# Mutations in a minibinder against a ribonuclease P protein

The target was the ribonuclease P protein component from a Poribacteria bacterium.

Target sequence: MKYEKIRRGWQFEKVYKEGSKYSDDLFVLYALPNNTKEVRIGLTVTKKIGKSVQRNRIKRLIREAIRLTDGILPGNDIVVVARKSSAKLKCYQVKNSLNQLLRRAKLIET

Starting binder sequence: DETFDFSFEGLTPDEAIVNKMYSILINEFVDVQDSLDEIAESGDDSAEAQELRRSLERREAIVNEMFPMLNALHAKVEAAR

Predicted complex (target, then binder):
Amino acid sequence: MKYEKIRRGWQFEKVYKEGSKYSDDLFVLYALPNNTKEVRIGLTVTKKIGKSVQRNRIKRLIREAIRLTDGILPGNDIVVVARKSSAKLKCYQVKNSLNQLLRRAKLIET
Amino acid sequence: DETFDFSFEGLTPDEAIVNKMYSILINEFVDVQDSLDEIAESGDDSAEAQELRRSLERREAIVNEMFPMLNALHAKVEAAR
């Protein structure tokens, strides 16, 4: 597996409380150094996106976009929050937005 | 159909309850933060927007008070493993 998952609530809370925040109208990205060699990814989707099918769809697209993103800086916990405006995006739009946020966070190279 | 990508696999009953409480608080935190972000991004400084912002900030303060309590409970459950 290319990247690990953030699986527990206390890990999400730590990233939200202590992490750096980057956002656009589609996503919010939080990033926190984790003192390991791993990249760990967590996903959150606001209830504003709509019904469960829509939320599960955007979660799947985010996972795919991250899987296709090479070179995320090791040793970071990253939480991606999908905002309402992301509900109808295609995979390439999701990847483009997330990569711009990752670059702003200095988690991937330009 | 979950708002976030939590896992309950392999948790003891005590760990699962704590993890579920985190899910509730995190869901509220994320919704409040997103609503505050939307107001800030809109540039709406009407009296209605200012009152909504204050209400959201009060909810944010409540959630932020509850997280340390939940963190202490998490630590207690972990120490008992």
């Amino acid at each position: 597996m290319k990247y690990e998952k953030i699986r527990r609530g206390w890990q999400f809370e730590k990233v939200y409380k202590e992490g750096s925040k980057y956002s656009d109208d589609l996503f919010v990205l939080y990033a926190l150094p984790n003192n390991t060699k791993e990249v760990r990814i967590g996903l959150t989707v606001t209830k504003k996106i709509g019904k469960s099918v829509q939320r599960n769809r955007i979660k799947r697209l985010i996972r795919e976009a991250i899987r296709l993103t090479d070179g995320i800086l090791p040793g970071n916990d990253i939480v991606v929050v999908a905002r309402k405006s992301s509900a109808k995006l295609k995979c390439y739009q999701v990847k483009n937005s997330l990569n711009q946020l990752l670059r702003r966070a200095k988690l991937i190279e330009t | 159909d979950e708002t976030f990508d939590f896992s309950f696999e392999g948790l003891t009953p005590d760990e699962a309850i704590v993890n579920k409480m985190y899910s509730i608080l995190i869901n509220e935190f994320v919704d409040v933060q997103d609503s505050l972000d939307e107001i800030a991004e809109s540039g709406d400084d009407s009296a209605e927007a200012q009152e909504l912002r204050r209400s959201l900030e009060r909810r944010e303060a409540i959630v932020n008070e509850m997280f340390p309590m939940l963190n202490a409970l998490h630590a207690k459950v972990e120490a008992a493993r």

None of these binders was made or assayed, and all structures and binding effects are computed predictions.

## Step 1: phenylalanine 6 to leucine, asparagine 19 to glutamine, asparagine 27 to aspartate

Phe6, in the binder's N-terminal loop, lay against target Arg8, Gly9 and Phe12. In the binder's first helix, Asn19 hydrogen-bonded to the target's Gly9 backbone and Asn27 touched its Lys47. Tighter binding was computed for the variant, which became the running best.

Leu6 kept target Arg8 and Phe12, while Asp27 had no stable partner. Gln19 bonded to the target backbone at both Arg7 and Gly9, so its longer reach may have helped, although the mutations were not separated.

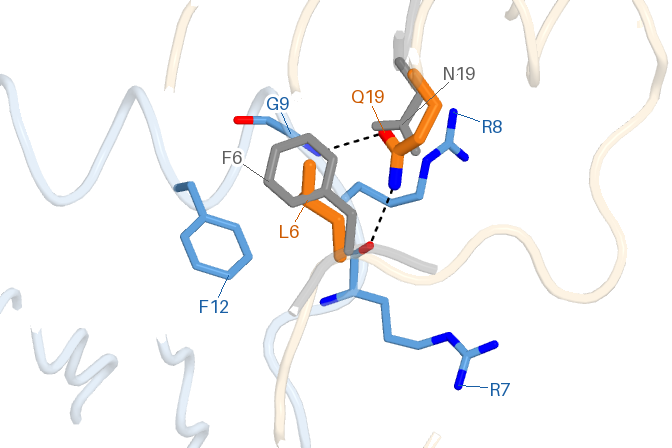
Binder phenylalanine 6 to leucine and asparagine 19 to glutamine near target Arg7, Arg8, Gly9 and Phe12, with old side chains gray, new ones orange and target residues blue. Each close-up shows one of several predicted models, with close polar atoms joined by dashes; the text follows the consensus of the predictions, so the two can differ.

## Step 2: aspartate 5 to asparagine, isoleucine 26 to serine, aspartate 34 to glutamate

Loop residue Asp5 formed a salt bridge with target Lys59. In the first helix, Ile26 covered target Gly9, Phe12 and Tyr16, and Asp34 paired with target Lys48 and Arg83. Computationally, the variant bound less well than the running best.

Asn5 made no lasting contact, Ser26 only grazed target Tyr16, and Glu34 kept target Arg83 but not Lys48. Lost hydrophobic cover and lost charge pairing were both plausible causes.

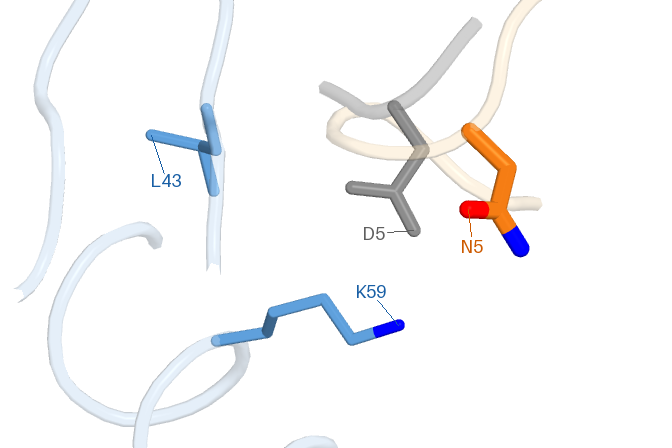
Binder aspartate 5 to asparagine, with target Leu43 and Lys59.

## Step 3: glutamate 9 to tyrosine, isoleucine 26 to leucine, histidine 74 to asparagine

Glu9, in the binder's loop, paired with target Arg7, and Ile26 sat on the Gly9, Phe12 and Tyr16 patch. His74, in the binder's second helix, hydrogen-bonded to target Trp10. If tested, this variant should come out level with the running best.

Tyr9 and Asn74 made little or no contact, suggesting that the old interactions were dispensable. Leu26, similar in size and character to isoleucine, covered the same patch and added target Glu13.

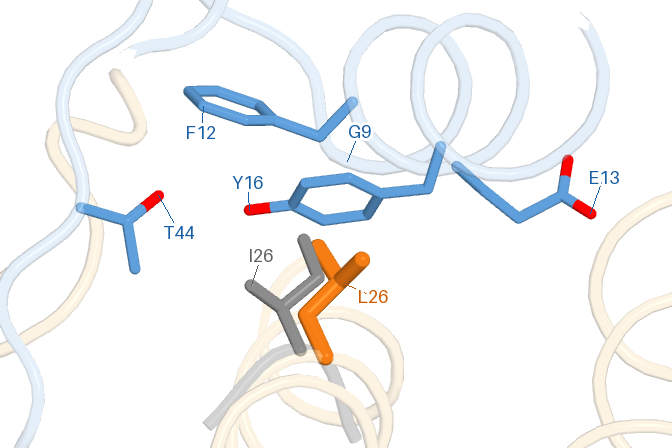
Binder isoleucine 26 to leucine, with target Gly9, Phe12, Glu13 and Tyr16.

## Step 4: aspartate 34 to asparagine, serine 35 to aspartate, glutamate 38 to arginine

All three first-helix residues engaged target Lys48, Ser35 by a hydrogen bond and the acids by salt bridges; Asp34 also paired with target Arg83. The variant's predicted affinity was maintained, and the running best stayed.

Asp35 took over the pairing with Lys48, while Asn34 and Arg38 bonded to the target backbone at Ala82 and Arg83, respectively. These replacements probably offset the lost salt bridges.

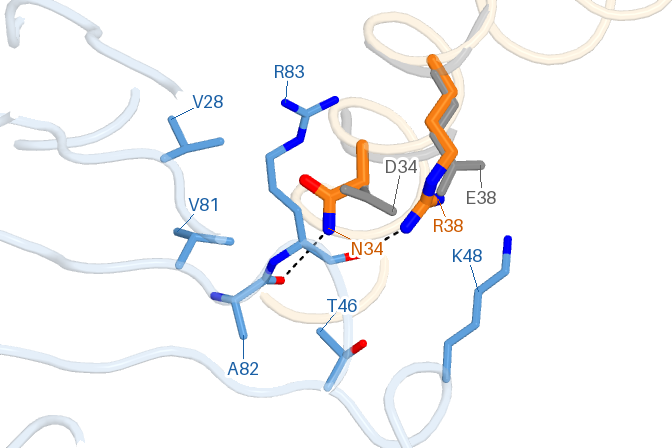
Binder aspartate 34 to asparagine and glutamate 38 to arginine, with target Lys48, Ala82 and Arg83.

## Step 5: leucine 6 to alanine, glutamine 19 to asparagine, histidine 74 to leucine

Binder Leu6 rested on target Arg8 and Phe12, Gln19 bonded to the Arg7 and Gly9 backbone, and His74 bonded to Trp10. The mutations were predicted to be detrimental relative to the running best.

Ala6 merely brushed target Arg7, Asn19 reached only Gly9, and Leu74 touched Trp10 without a hydrogen bond. Shortening the side chains at 6 and 19 may have loosened the fit.

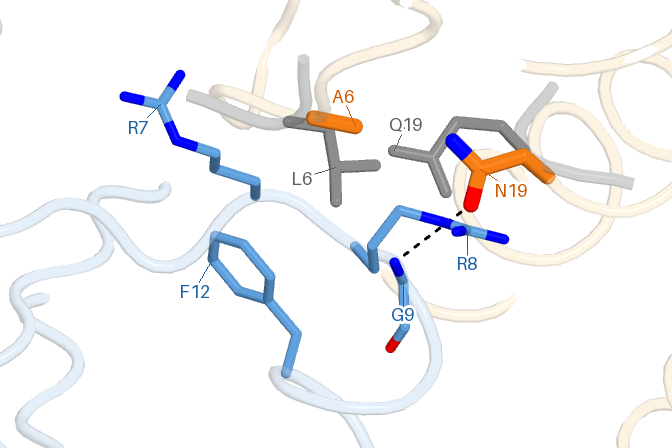
Binder glutamine 19 to asparagine and leucine 6 to alanine, with target Arg7, Arg8, Gly9 and Phe12.

## Step 6: glutamate 2 to leucine, valine 30 to tryptophan, aspartate 34 to glutamate

Glu2, near the binder's N-terminus, skimmed target Lys5. In the first helix, Val30 touched target Thr46 and Asp34 paired with Lys48 and Arg83. The calculation gave much weaker binding than for the running best.

Leu2 bonded through its backbone to target Lys59, and Trp30 spread over target Tyr16, Tyr30, Thr44 and Val81. However, the binder shifted, Glu34 formed no salt bridge, and binder Ile26 left target Phe12. The bulky indole may have displaced the helix.

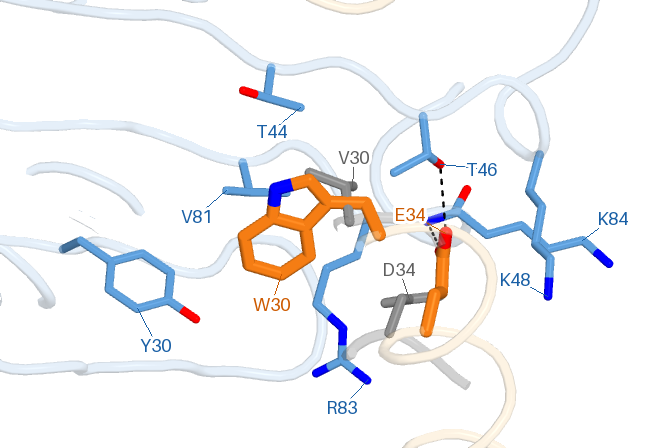
Binder valine 30 to tryptophan and aspartate 34 to glutamate, with target Tyr30, Thr44, Lys48, Val81 and Arg83.

## Step 7: leucine 6 to phenylalanine, glutamine 19 to asparagine

These reversions replaced binder Leu6, on target Arg8 and Phe12, and Gln19, on the Arg7 and Gly9 backbone. In the model, the variant compared unfavorably with the running best.

Phe6 lay on target Gly9 and Phe12, and Asn19 again missed Arg7. Since binder Asp27 was retained, the first step's gain apparently depended on Leu6, Gln19 or both.

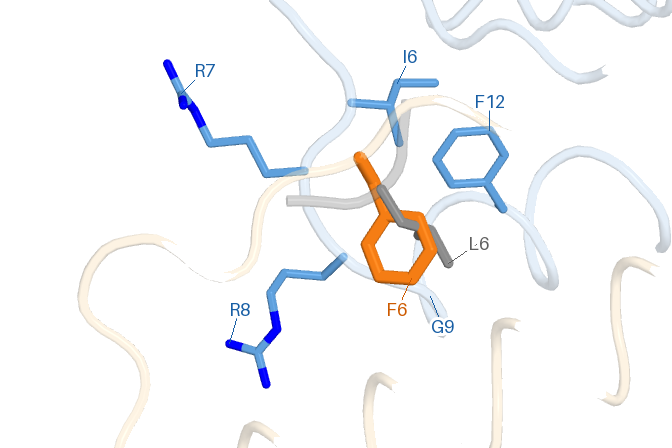
Binder leucine 6 to phenylalanine, with target Arg8, Gly9 and Phe12.

## Step 8: glutamate 2 to aspartate, phenylalanine 4 to threonine

In the binder's loop, Glu2 scarcely met target Lys5. Phe4 lay among target Met1, Lys5, Ile41, Gly42, Leu43 and Arg63, pairing backbones with Leu43. In a test, the variant would be expected to come out ahead, and it became the running best.

Asp2 made a backbone hydrogen bond to target Lys59, and Thr4 touched target Phe12 and bonded to Thr44. Binder Thr3 paired backbones with target Val45, and binder Asp5 gained a salt bridge to Arg63. Threonine favors extended conformations and may have settled the loop along the target's strand.

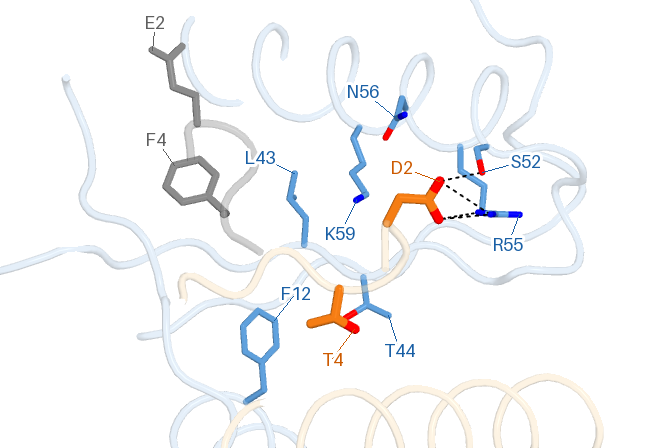
Binder phenylalanine 4 to threonine and glutamate 2 to aspartate, with target Phe12, Leu43, Thr44 and Lys59, the old binder overlaid on the new pose.

## Step 9: aspartate 31 to serine, asparagine 64 to arginine

First-helix Asp31 only brushed target Lys48, and second-helix Asn64 had no stable target contact. Predicted affinity was essentially unchanged, so neither mutation was kept.

Ser31 and Arg64 were just as detached, which probably explained the tolerance.

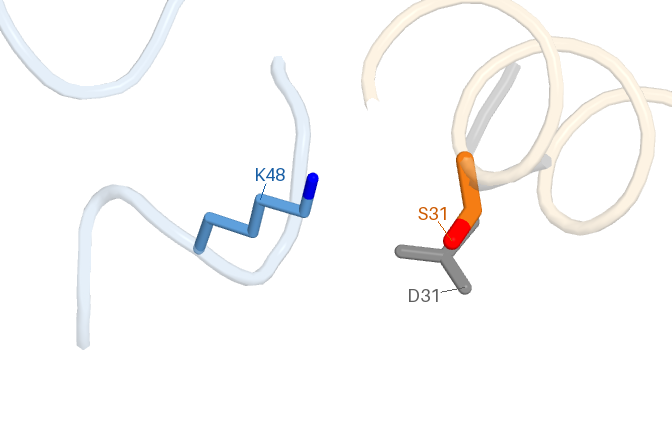
Binder aspartate 31 to serine, with target Lys48.

## Step 10: aspartate 2 to serine, glutamine 19 to isoleucine, aspartate 31 to glutamate

Binder Asp2 bonded through its backbone to target Lys59, Gln19 held the Arg7 and Gly9 backbone, and Asp31 grazed Lys48. The combination was predicted to be highly detrimental relative to the running best.

The binder could not be placed reliably, leaving its contacts unknown. Isoleucine cannot make glutamine's side-chain hydrogen bonds, a possible but unconfirmed cause.

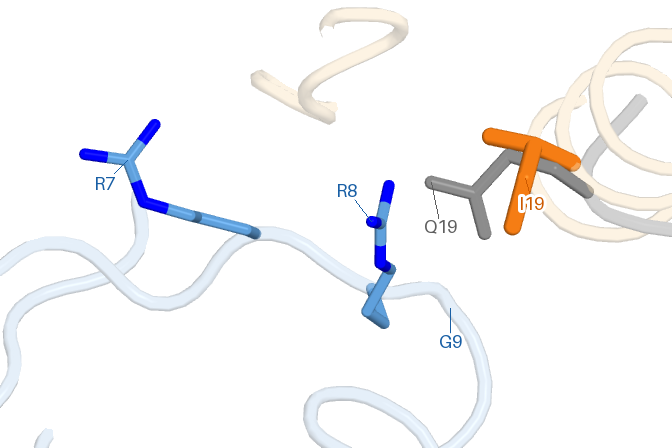
Binder glutamine 19 to isoleucine, with target Arg7, Arg8 and Gly9.

## Step 11: leucine 11 to lysine, phenylalanine 67 to tyrosine

Leu11, in the binder's loop, leaned on target Arg8, and second-helix Phe67 on target Glu13. Binding was computed to be far weaker than for the running best.

Tyr67 still touched Glu13, but Lys11 had no partner, and the backbones of binder Ser7 and Glu9 lost their bonds to Arg8. A positive charge near this arginine may have unsettled the loop.

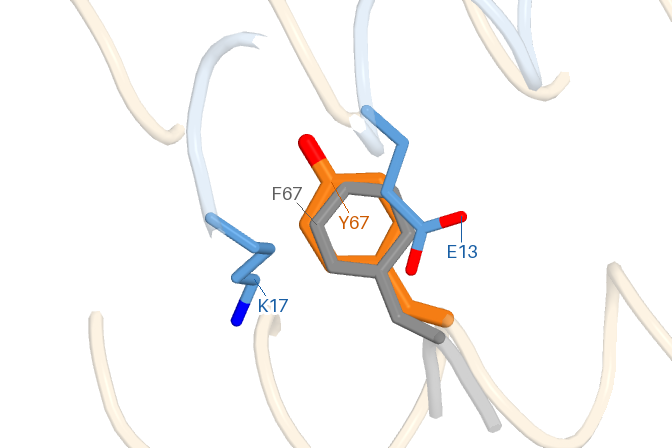
Binder phenylalanine 67 to tyrosine, with target Glu13 and Lys17.

## Step 12: alanine 16 to valine, serine 35 to aspartate, histidine 74 to asparagine

First-helix Ala16 made no lasting target contact, while binder Ser35 bonded to target Lys48 and His74 rested on Trp10. Computationally, the variant bound comparably to the running best and was not adopted.

Val16 remained uninvolved, Asp35 paired with target Lys48, and Asn74 bonded to target Arg8. The new polar contacts seemed to replace the old ones without net benefit.

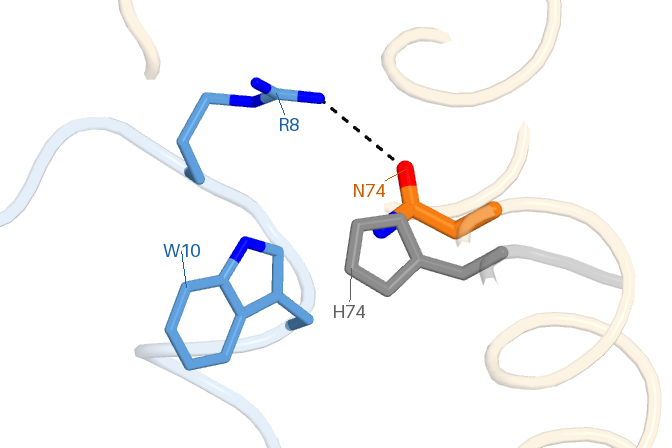
Binder histidine 74 to asparagine, with target Arg8 and Trp10.

## Step 13: aspartate 5 to lysine, glutamate 9 to tyrosine, isoleucine 26 to histidine

Binder Asp5 paired backbones with target Leu43 and formed salt bridges with Lys59 and Arg63. The backbone of binder Glu9 bonded to target Arg8, and Ile26 covered Gly9 and Phe12. If tested, the variant should fall well behind the running best.

Tyr9 kept the backbone bond, and His26 touched target Phe12 and Thr44 and bonded to Tyr16. Lys5 lost its contacts, and binder Thr4 left target Phe12 and Thr44. Repulsion from the target's Lys59 and Arg63 probably contributed.

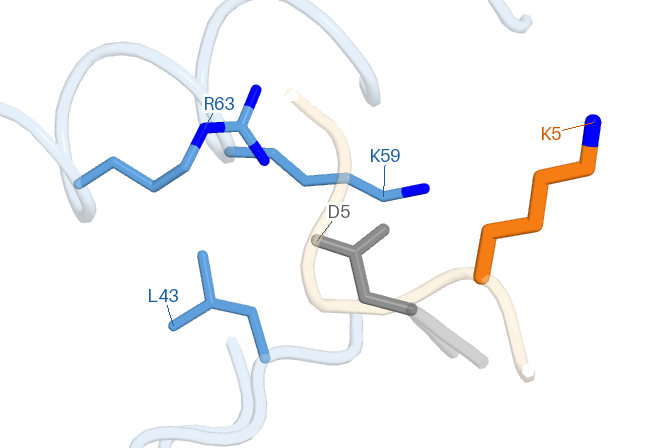
Binder aspartate 5 to lysine, with target Leu43, Lys59 and Arg63.

## Step 14: leucine 6 to tyrosine, glutamate 41 to aspartate

Binder Leu6 contacted target Arg8 and Phe12, and first-helix Glu41 paired with target Arg83. Modelled affinity held steady, leaving the running best in place.

Tyr6 lay on target Gly9 and Phe12, and Asp41 preserved the salt bridge. Position 6 thus seemed able to hold an aromatic ring, hinting that the loss in step 7 owed more to Asn19.

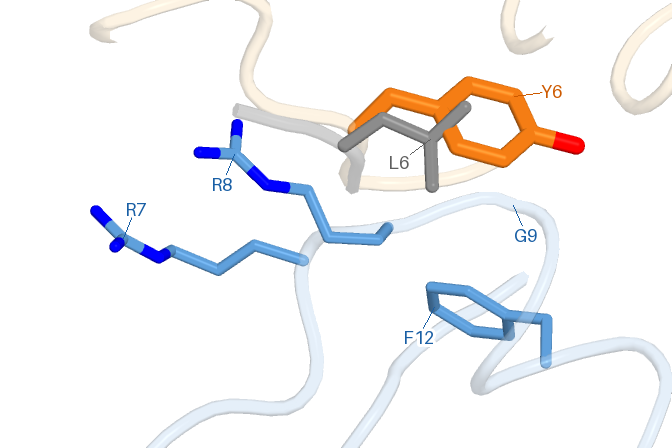
Binder leucine 6 to tyrosine, with target Arg8, Gly9 and Phe12.

## Step 15: aspartate 2 to glutamate, threonine 4 to glutamine

The backbone of binder Asp2 bonded to target Lys59, while Thr4 touched Phe12 and bonded to Thr44. These mutations were predicted to be neutral relative to the running best.

Glu2 retained the backbone bond, and Gln4 rested against target Thr44. The gain in step 8 may therefore have reflected removing phenylalanine more than introducing threonine.

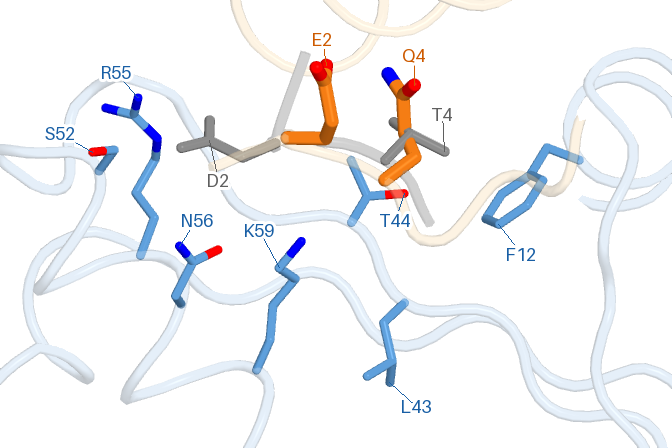
Binder aspartate 2 to glutamate and threonine 4 to glutamine, with target Phe12, Thr44 and Lys59.

## Step 16: leucine 6 to isoleucine, serine 7 to glutamate

Binder Leu6 sat on target Arg8 and Phe12, and neighboring Ser7 bonded through its backbone to Arg7 and Arg8. Computed binding was unaltered, and the running best remained.

Ile6 covered target Gly9 and Phe12, and Glu7 kept the backbone bonds while adding a salt bridge to Arg7. That pairing may have been offset by binder Gln19 losing its bond to Arg7.

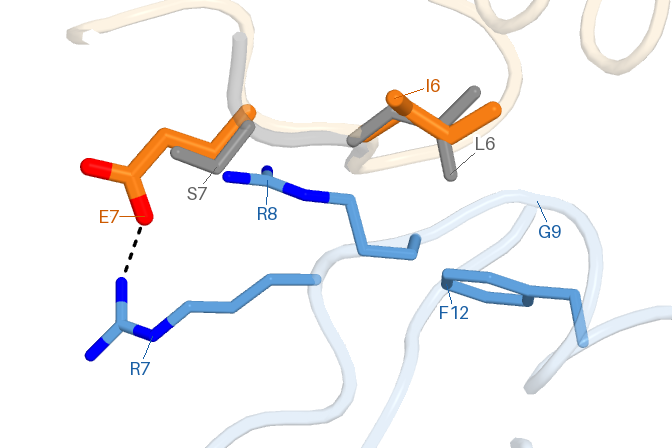
Binder leucine 6 to isoleucine and serine 7 to glutamate, with target Arg7, Arg8, Gly9 and Phe12.

## Step 17: aspartate 2 to proline, aspartate 5 to serine

Binder Asp2 made its backbone bond to target Lys59, and Asp5 engaged Leu43, Lys59 and Arg63. In the model, the variant bound about as well as the running best, which was retained.

Pro2 preserved the backbone bond. Ser5 lost the salt bridges but kept the backbone pairing with target Leu43 and added a side-chain bond to that backbone, which may have compensated.

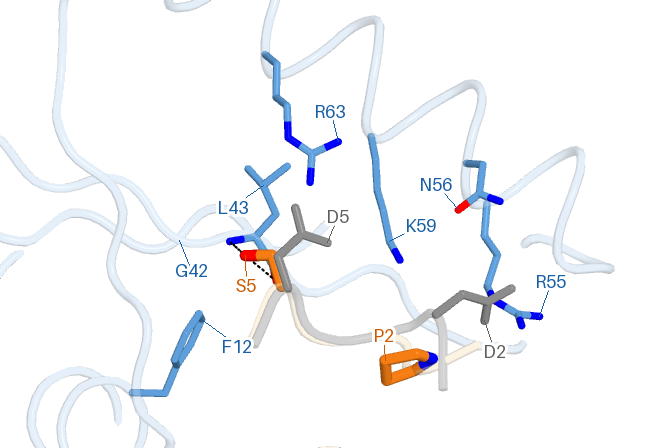
Binder aspartate 5 to serine and aspartate 2 to proline, with target Leu43, Lys59 and Arg63.

## Step 18: aspartate 5 to phenylalanine, leucine 11 to threonine, histidine 74 to methionine

Binder Asp5 engaged target Leu43, Lys59 and Arg63, Leu11 touched Arg8, and His74 touched Trp10. A test would be expected to place the variant far behind the running best.

Phe5 kept the backbone pairing and lay on target Leu43, Val45 and Lys59, but lacked the polar side-chain bonds of aspartate or serine. Thr11 hardly reached Arg8, and Met74 made no stable contact. Positions 5 and 11 were the likelier causes, since 74 had tolerated asparagine.

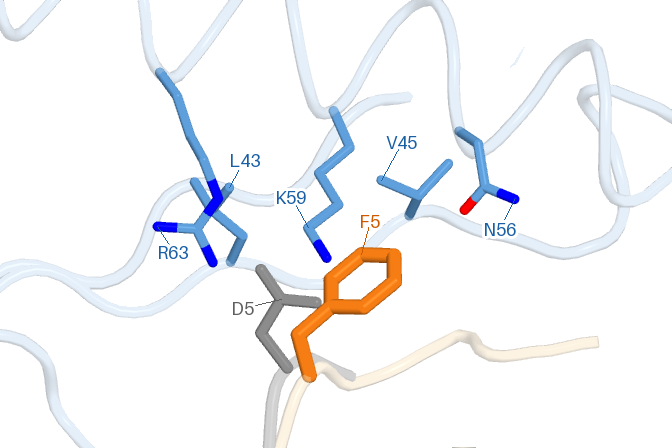
Binder aspartate 5 to phenylalanine, with target Leu43, Val45, Lys59 and Arg63.

## Step 19: valine 30 to asparagine, isoleucine 62 to threonine

First-helix Val30 rested on target Tyr16 and Thr44, while second-helix Ile62 had no lasting target contact. Predicted affinity increased, and the variant became the running best.

Asn30 hydrogen-bonded to target Tyr16 and touched Val81, and binder Ile26 regained Tyr16. A compact amide plausibly suited this partly polar site. Thr62 stayed off the target, though an indirect effect could not be excluded.

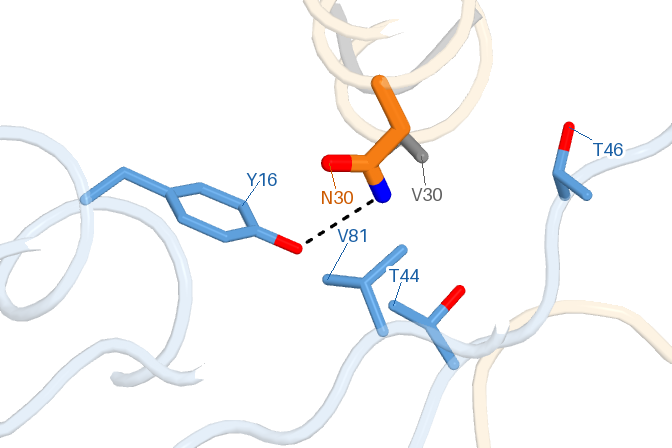
Binder valine 30 to asparagine, with target Tyr16, Thr44 and Val81.

## Final design and target preferences

The best design overall combined the mutations of steps 1, 8 and 19. It was predicted to bind far better than the starting binder, with a confidently modelled interface.

Final binder sequence: DDTTDLSFEGLTPDEAIVQKMYSILIDEFNDVQDSLDEIAESGDDSAEAQELRRSLERREATVNEMFPMLNALHAKVEAAR

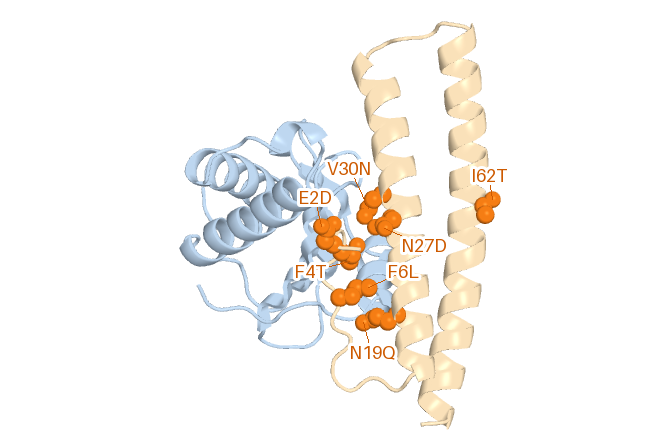
The final complex, with the target pale blue, the binder pale orange and side chains differing from the start as orange spheres.

The predictions favored an extended binder loop pairing backbones with target Val45, Leu43 and Arg7 through positions 3, 5 and 7. They preferred threonine or glutamine at 4, aspartate or serine at 5, a sizeable hydrophobic side chain at 6 against target Phe12, and leucine at 11.

In the binder's first helix, they favored glutamine at 19 for the target's Arg7 and Gly9 backbone, isoleucine or leucine at 26 for Phe12 and Tyr16, and asparagine at 30 for Tyr16. Acids at binder positions 34, 37, 38 and 41 complemented target Lys21, Lys48 and Arg83, with some room for rearrangement.

Although these mutations were never isolated, the predictions argued against lysine at binder position 5 or 11, asparagine or phenylalanine at 5, threonine at 11, alanine at 6, asparagine or isoleucine at 19, serine or histidine at 26, tryptophan at 30 and glutamate at 34.